Scientist: The site on this Rieske domain-containing protein from the FCB group mixes oily methionines and aromatic rings with acidic loops. How does a binder cover the nonpolar parts while accommodating the charges beside them? The candidate is a helical minibinder of 92 residues.

Target: MSPFDLKAWMGGGSSPPEDDGRKFVRVGKVADLPPAAGKVVMVMAWDVGLFNCSGTFKAVENACPHNNRPIGTVEFDDEHVTCLWHGLRFAFDTGVCPEAVHYRVQTYTVKVIDDEIWVSAFPDDPEGDA

Starting design: SEKELQKLQEEIIELEREIFKLIREIKSLSKDPKVKAIVAKHKAISYAILMMLLNMEIDSEKKARKIIALLKEITKELEELLKEVKEEKAKQ

Structure prediction before any mutation:
Amino acid sequence: MSPFDLKAWMGGGSSPPEDDGRKFVRVGKVADLPPAAGKVVMVMAWDVGLFNCSGTFKAVENACPHNNRPIGTVEFDDEHVTCLWHGLRFAFDTGVCPEAVHYRVQTYTVKVIDDEIWVSAFPDDPEGDA
Amino acid sequence: SEKELQKLQEEIIELEREIFKLIREIKSLSKDPKVKAIVAKHKAISYAILMMLLNMEIDSEKKARKIIALLKEITKELEELLKEVKEEKAKQ
């Protein structure tokens, strides 16, 4: 269970998603992440929280901007993940904490192809100062 | 060899993971524009290297070793910057 495996990330024989020139890495199978479950996956150089939100997969950076600790994957709903440490919530679609809008996490695009989960290799806004 | 190149590419990723950890920690401790500029410069270099890796442009041991040396220097610079930022915060 290597946290890092470049060959597997590039598909290991599977075809990556076609998506406007963006690169994706393979992070697992749908069967291993049932509805209302989340897990942390390694995407390139960073940890990403991956969530099955009622059959729709969402992904955000797993580093809380308040204290640089893992956000975790325990408390979330279809719209927000809640940080383990201080209870800050981050919207999956924008990365923003509604209660304190200067807190933001990077978001990632998720695609499902043939029951495999692919995550964008870079954040949706890599120049963003989240 | 192909095995050695793969090991070097994996080392590049591990160095990048450490660099981004340092960047996040520095950003959590400092809003100084000079610190932000240094961090932004190294972040841009790291993104470019990661894109080269995904595009299979780091395709020889010689290239990979040059990049590893660069990333080690960046790590050292960020470690020193983190130390300075921690010392400055401790004075406040």
């Amino acid at each position: 269970m290597s946290p890092f495996d470049l060959k597997a990330w590039m598909g290991g024989g599977s075809s990556p998603p076609e998506d406007d020139g963006r690169k994706f890495v393979r992070v697992g199978k749908v069967a291993d992440l049932p509805p209302a479950a989340g897990k942390v996956v390694m995407v390139m150089a960073w940890d990403v929280g991956l969530f099955n939100c009622s059959g729709t997969f969402k992904a955000v950076e797993n580093a809380c901007p308040h204290n640089n600790r893992p956000i975790g994957t325990v408390e979330f709903d279809d719209e927000h993940v809640t940080c383990l440490w201080h209870g800050l919530r981050f919207a999956f679609d924008t990365g923003v904490c509604p209660e304190a809008v200067h807190y933001r996490v990077q978001t990632y695009t998720v695609k499902v192809i043939d029951d495999e989960i692919w995550v964008s290799a870079f954040p949706d806004d890599p120049e963003g100062d989240a | 060899s192909e095995k050695e190149l793969q090991k070097l590419q994996e080392e590049i990723i591990e160095l990048e993971r450490e660099i981004f950890k340092l960047i996040r920690e520095i950003k959590s401790l400092s809003k100084d524009p000079k610190v932000k500029a240094i961090v932004a410069k190294h972040k841009a270099i790291s993104y470019a290297i990661l894109m080269m890796l995904l595009n299979m442009e780091i395709d020889s041991e010689k290239k990979a070793r040059k990049i590893i040396a660069l990333l080690k220097e960046i790590t050292k610079e960020l470690e020193e910057l983190l130390k300075e930022v921690k010392e400055e915060k401790a004075k406040q």

Colleague: At the start, the binder's first helix runs past the target's F4, M42, W46, D47 and N68, while its second faces M44, W46, F122 and the loop around P126. All the structures and binding outcomes here are computed predictions, not measurements.

Scientist: Take the starting design as the working design, the one each round is compared with. What does L50→S do in the binder's second helix?

Colleague: It ranks lower, so leucine stays. L50 nestles among the target's M44, A45, W46 and F122, whereas serine reaches only F122. A small, polar side chain probably leaves this nonpolar patch poorly covered.

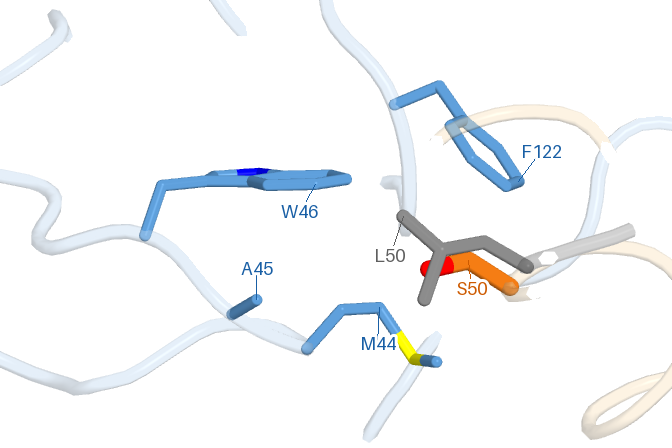
L50→S beside the target's M44, A45, W46 and F122, with the old side chain gray, the new one orange and target residues blue. Here and below, any dashes link polar atoms that lie close in one sampled model; the text goes by what most predictions agree on, which may be fewer bonds.

Scientist: And R17→A, in the first helix?

Colleague: Predicted affinity is lower, and the working design is unchanged. Arginine lies against the target's M42 and A45 and forms a salt bridge with D47. Alanine keeps only A45. A new bridge between binder K36 and target D129 apparently cannot make up the loss.

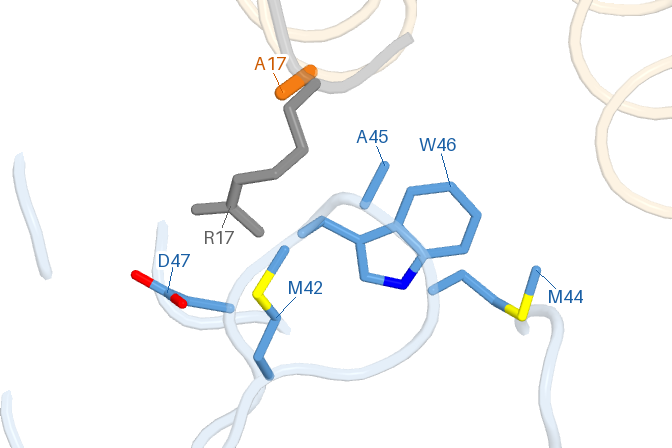
R17→A with the target's M42, A45 and D47.

Scientist: Farther along that helix, what about K27→S?

Colleague: It ranks about the same and is not adopted. The lysine's salt bridge to target D129 disappears, and serine finds no lasting partner. That bridge seems to be worth little, perhaps because water competes well for charges on a loop.

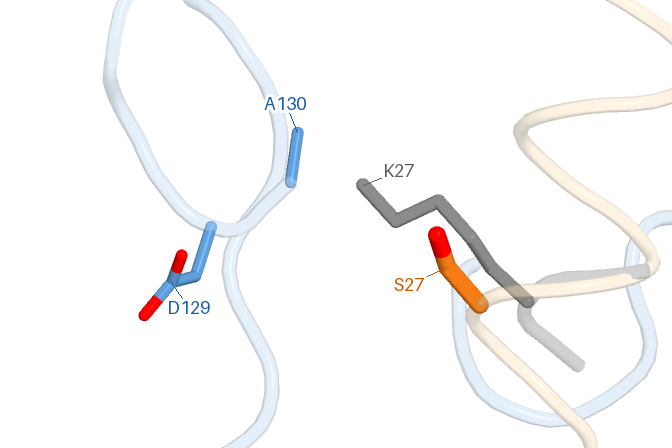
K27→S near the target's D129 and A130.

Scientist: How does the binder fare with E10→F?

Colleague: It is more likely to bind, by the model, and becomes the working design. Both side chains rest against the target's F4, but an aromatic ring is plausibly a better neighbor for another ring than a carboxylate is. Elsewhere, binder I13 picks up target W9 and binder M56 picks up target K7, while the hydrogen bond from binder R24 to target N68 is lost.

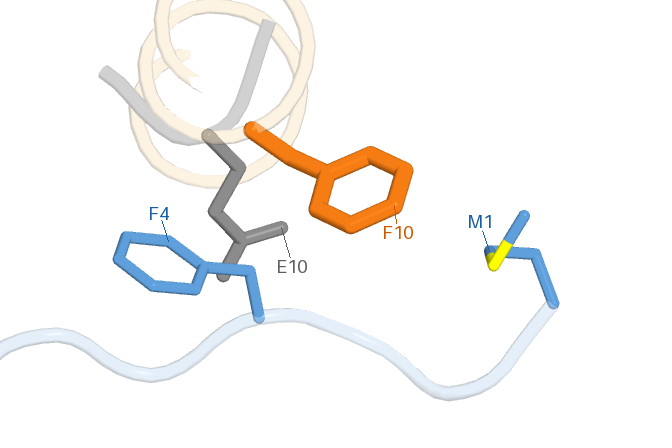
E10→F next to the target's M1 and F4.

Scientist: What comes of Q9→Y + S28→T + M51→Q + T75→V?

Colleague: The combination ranks higher, and all of it is carried forward. Y9 only grazes the target's F4, which glutamine had been lying against. T28 brushes the target loop from P65 to N68, where serine brushed just N68. Q51 keeps methionine's contact with target F122, and position 75, in the third helix, stays clear of the target.

Binder R24 and E25 now hydrogen-bond to target N68, and binder F10 reaches target P3, though the recently gained contacts with target W9 and K7 go. The hydrogen bonds may help, but no single substitution can take the credit.

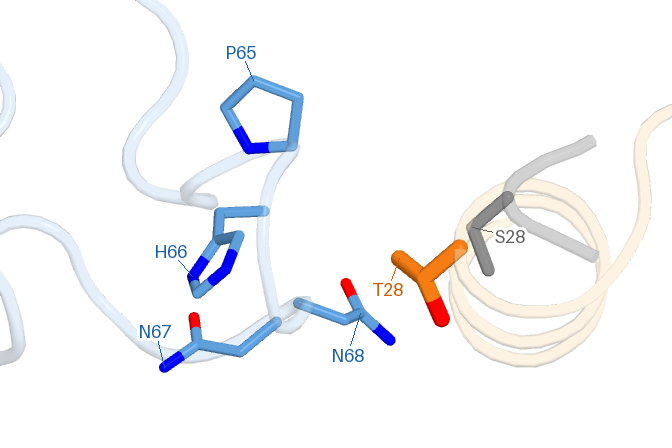
S28→T, one of this round's substitutions, beside the target's P65, H66, N67 and N68.

Scientist: Suppose the first helix carries F20→N.

Colleague: That is expected to reduce affinity, so phenylalanine remains. F20 leans on the target's W46. Asparagine still touches W46 and adds a hydrogen bond to the backbone of A45. Binder K27 also bridges to target D129, while binder E25 lets go of N68. The new polar contacts seem a poor trade for a broad nonpolar face against tryptophan.

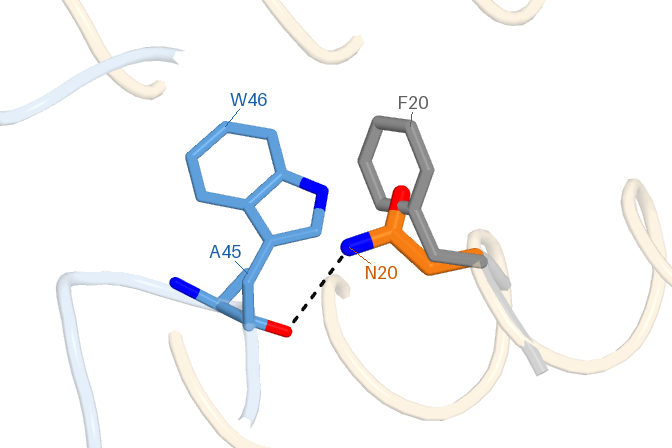
F20→N with the target's A45 and W46.

Scientist: How about E16→Q + K43→L + Q51→E + N55→S?

Colleague: Predicted affinity is much lower, and the set is dropped. K43 donates hydrogen bonds to the target backbone at P126 and G128, which leucine cannot do; it merely skims P126. Position 51 still meets target F122, but now brings a negative charge to an acid-rich region. Positions 16 and 55 keep their faint contacts with target A45 and K23, respectively. Binder I13 regains target W9, and binder E25 loses N68. There are several suspects, and this round cannot separate them.

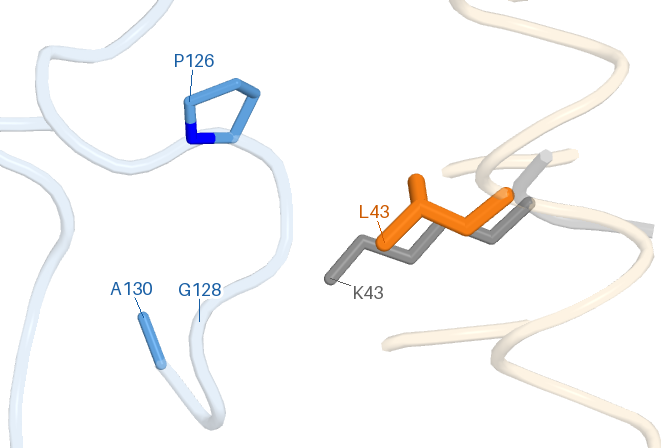
K43→L, one of this round's substitutions, near the target's P126, G128 and A130.

Scientist: What happens with E16→L alone?

Colleague: It ranks far lower, so glutamate is retained. Either residue hardly touches the target's A45. Binder L50 loses A45, while binder Q6, K27 and L54 gain contacts with target D5, D129 and A121, respectively. These shifts don't explain so large a drop. The preceding set also removed E16, so the glutamate may matter in a way its contacts don't show.

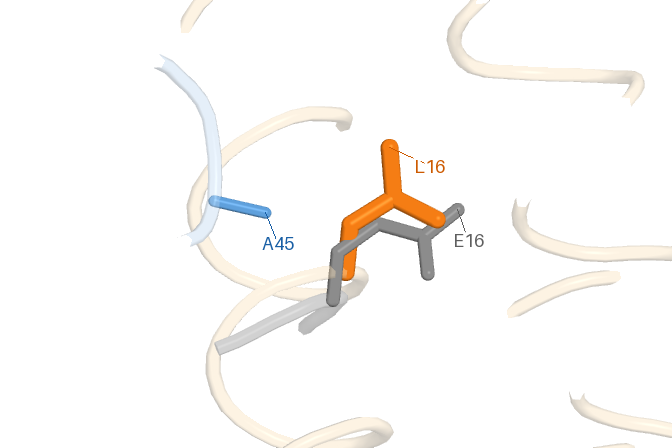
E16→L beside the target's A45.

Scientist: Back in the second helix, what does Y47→E do?

Colleague: The model makes that design less likely to bind, and it is set aside. Tyrosine spans the target's W46, F122 and P126, but glutamate holds on to F122 alone. Binder R24 also loses its salt bridge with target E61. A carboxylate is probably ill suited to a surface made of rings.

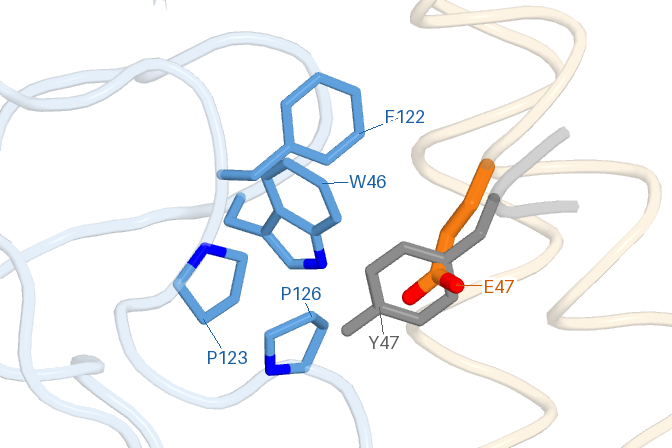
Y47→E among the target's W46, F122 and P126.

Scientist: And M56→G, in the loop after that helix?

Colleague: Predicted affinity is essentially unchanged, and the working design keeps methionine. M56 touches the target's L6 in this pose, while glycine has no side chain to offer. The contact appears dispensable.

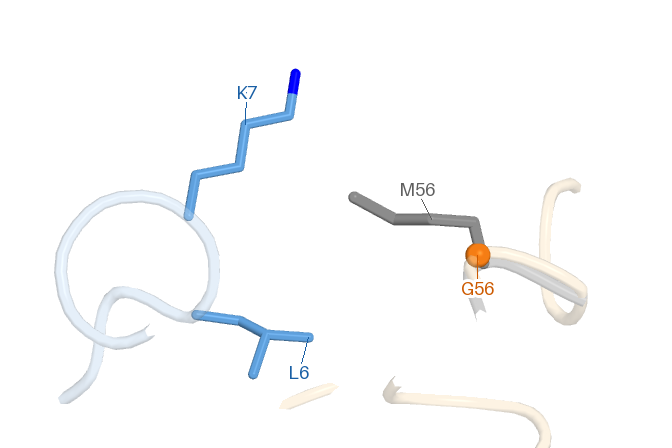
M56→G near the target's L6 and K7.

Scientist: What about Y47→L?

Colleague: This substitution is expected to enhance affinity, and it joins the working design. Leucine keeps tyrosine's contacts with the target's W46, F122 and P126 and adds E127. Binder L54 gains target A121, while binder F10 loses target P3. Taken with the glutamate result, this suggests that position 47 needs a well-fitting nonpolar side chain, and that it need not be aromatic.

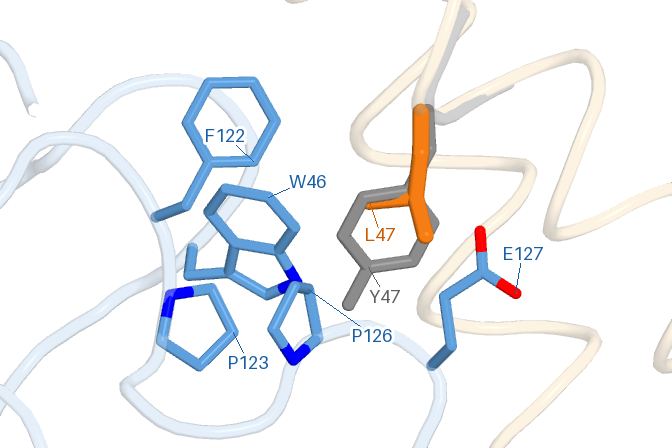
Y47→L with the target's W46, F122, P126 and E127.

Scientist: How does R17→K compare?

Colleague: It ranks far lower and is discarded. No reliable bound arrangement emerges, so I can't say what lysine touches. Positive charge alone is evidently not enough. Arginine's longer reach and flat guanidinium group may be what let it lie along the target's M42 and A45 while pairing with D47.

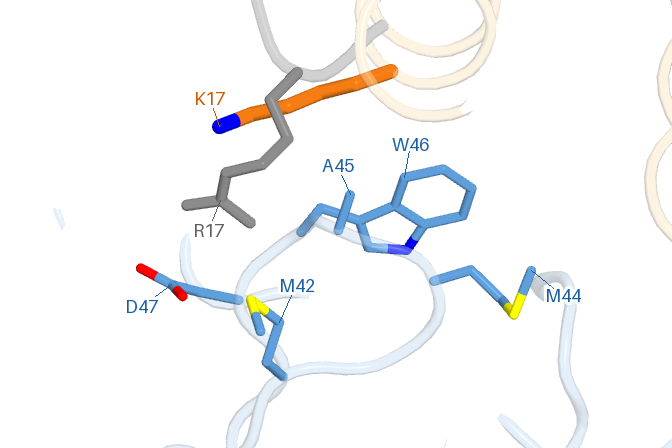
R17→K near the target's M42, A45 and D47.

Scientist: And R17→I at the same position?

Colleague: Binding is much less likely, by the model, so arginine stays. Again the binder's placement is uncertain. Isoleucine is nonpolar, like the target's M42, but it is short, branched and unable to pair with D47. The alanine, lysine and isoleucine results all fit a need for arginine's shape and charge together.

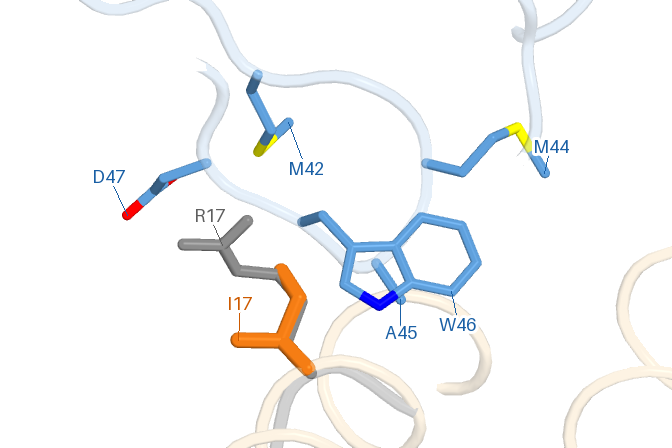
R17→I laid onto the working design's pose, with the target's M42, A45 and D47.

Scientist: One helical turn earlier, what does I13→D do?

Colleague: Predicted affinity falls sharply, and the substitution is rejected. In the working design, I13 sits against the target's M44. The variant has no dependable pose to inspect, but burying a carboxylate beside methionine would probably be costly. Aspartate is also a poor helix former.

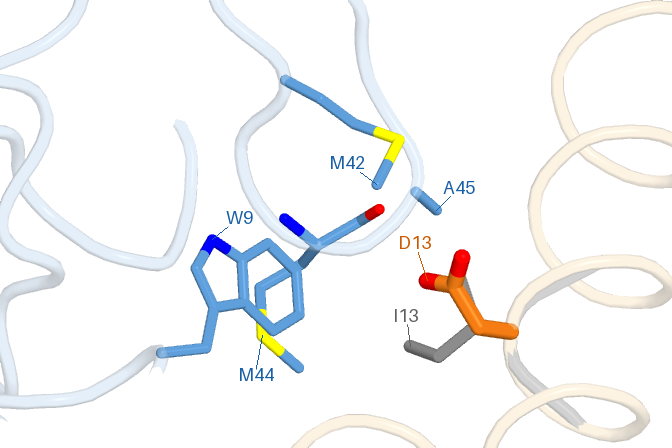
I13→D laid onto the working design's pose, with the target's W9, M42, M44 and A45.

Scientist: What is the outcome of K3→D + F20→I + L50→F + Q51→E?

Colleague: Together they rank much lower, and none is kept. Position 3 stays out of contact. I20 meets the target's A45 and W46, as phenylalanine does. F50 retains leucine's partners, target M44, W46 and F122, and adds A45, while E51 slips to a glancing contact with F122. Binder I13 and R17 gain interactions with target A45, and binder K27 bridges to D129, but binder R24 and E25 lose their hydrogen bonds to N68, and binder L53 loses target L6.

Extra bulk at position 50 might shift the helices. Q51→E has also now appeared in two sets that fare badly, though never alone, so the cause remains open.

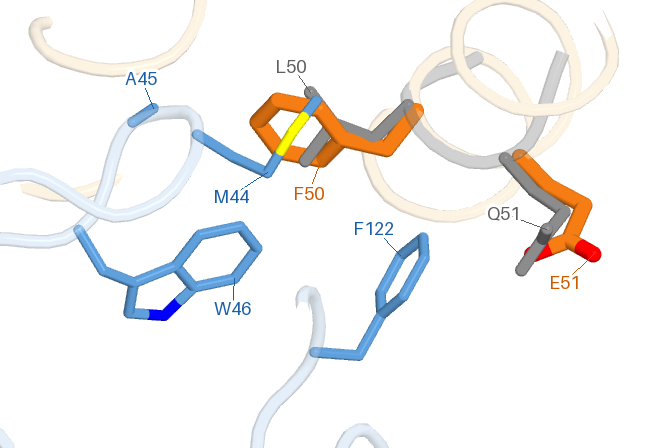
L50→F + Q51→E, from this round's set, beside the target's M44, A45, W46 and F122.

Scientist: What about L53→R, late in the second helix?

Colleague: It is expected to reduce affinity greatly, so leucine is kept. L53 rests against the target's L6, and with arginine the complex cannot be placed with confidence. My inference is that a long, charged side chain fits badly where two leucines meet.

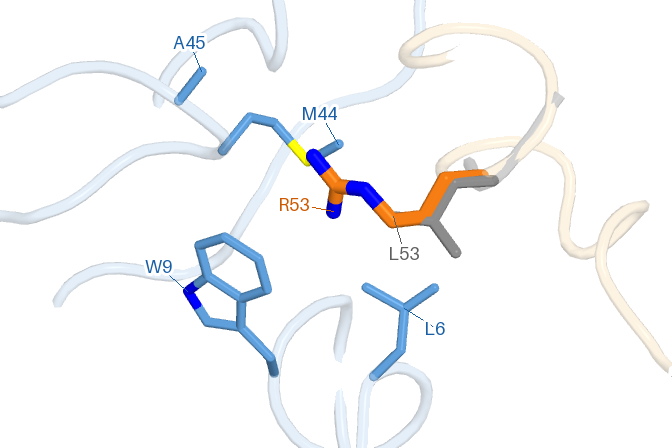
L53→R laid onto the working design's pose, with the target's L6, W9, M44 and A45.

Scientist: And K7→L, near the binder's N terminus?

Colleague: The ranking hardly moves, and the substitution is not taken up. Lysine only brushes the target's P3, and leucine makes no persistent contact. A nonpolar side chain seems to gain nothing without a surface to cover.

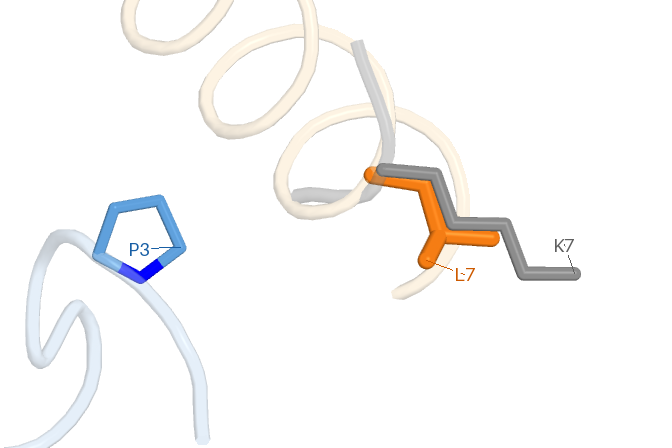
Binder K7→L near the target's P3.

Scientist: What does the binder get from L54→F?

Colleague: It is about as likely to bind, by the model, so the working design stands. L54 fits among the target's M10, K23, M44, A121 and F122. Phenylalanine trades F122 for V25, and binder L47 loses F122 as well. The site apparently accepts a larger side chain, with gains and losses roughly cancelling.

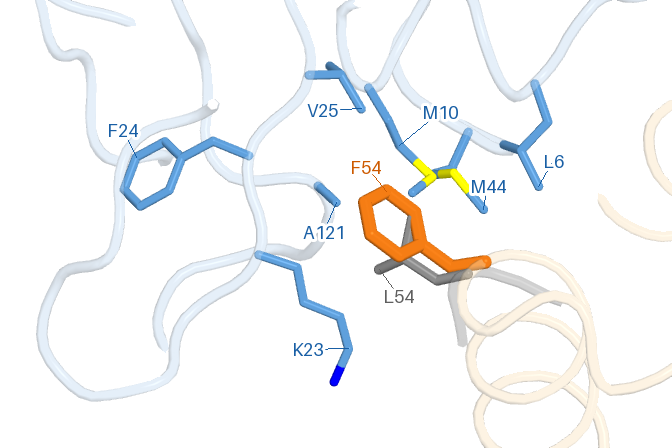
L54→F among the target's M10, K23, V25, M44 and A121.

Scientist: Which design comes out best overall?

Colleague: The one carrying Q9→Y + E10→F + S28→T + Y47→L + M51→Q + T75→V. It ranks far higher than the starting design, and its interface is predicted with confidence.

Final design: SEKELQKLYFEIIELEREIFKLIREIKTLSKDPKVKAIVAKHKAISLAILQMLLNMEIDSEKKARKIIALLKEIVKELEELLKEVKEEKAKQ

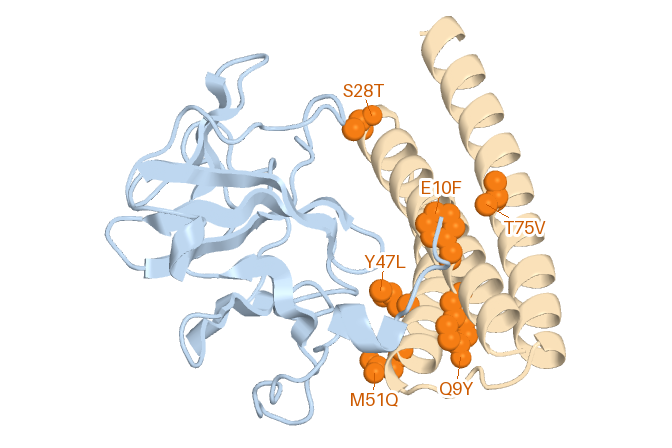
The final complex, with the target pale blue, the binder pale orange and the side chains that differ from the start as orange spheres.

Scientist: So what does this target want from a binder?

Colleague: The predictions favor a nonpolar face with a precisely placed arginine. On the first helix, that means F10 against the target's F4, I13 against M44 and F20 against W46, with R17 lying along M42 and pairing with D47. On the second, it means leucines at 47 and 50 over the target's W46 and F122, L53 against L6, and leucine or phenylalanine at 54 near M10 and M44.

Around that core, binder R24 pairs with target E61 and joins E25 in hydrogen-bonding to N68, while binder K43 bonds to the backbone at P126 and G128, although none of these is tested alone. Binder positions 7, 27 and 56 tolerate the substitutions tried.

The predictions argue against charge at binder positions 13, 47 and 53, against small polar residues at 20 and 50, and against replacing R17, even with lysine. They also favor keeping E16, however little it appears to touch.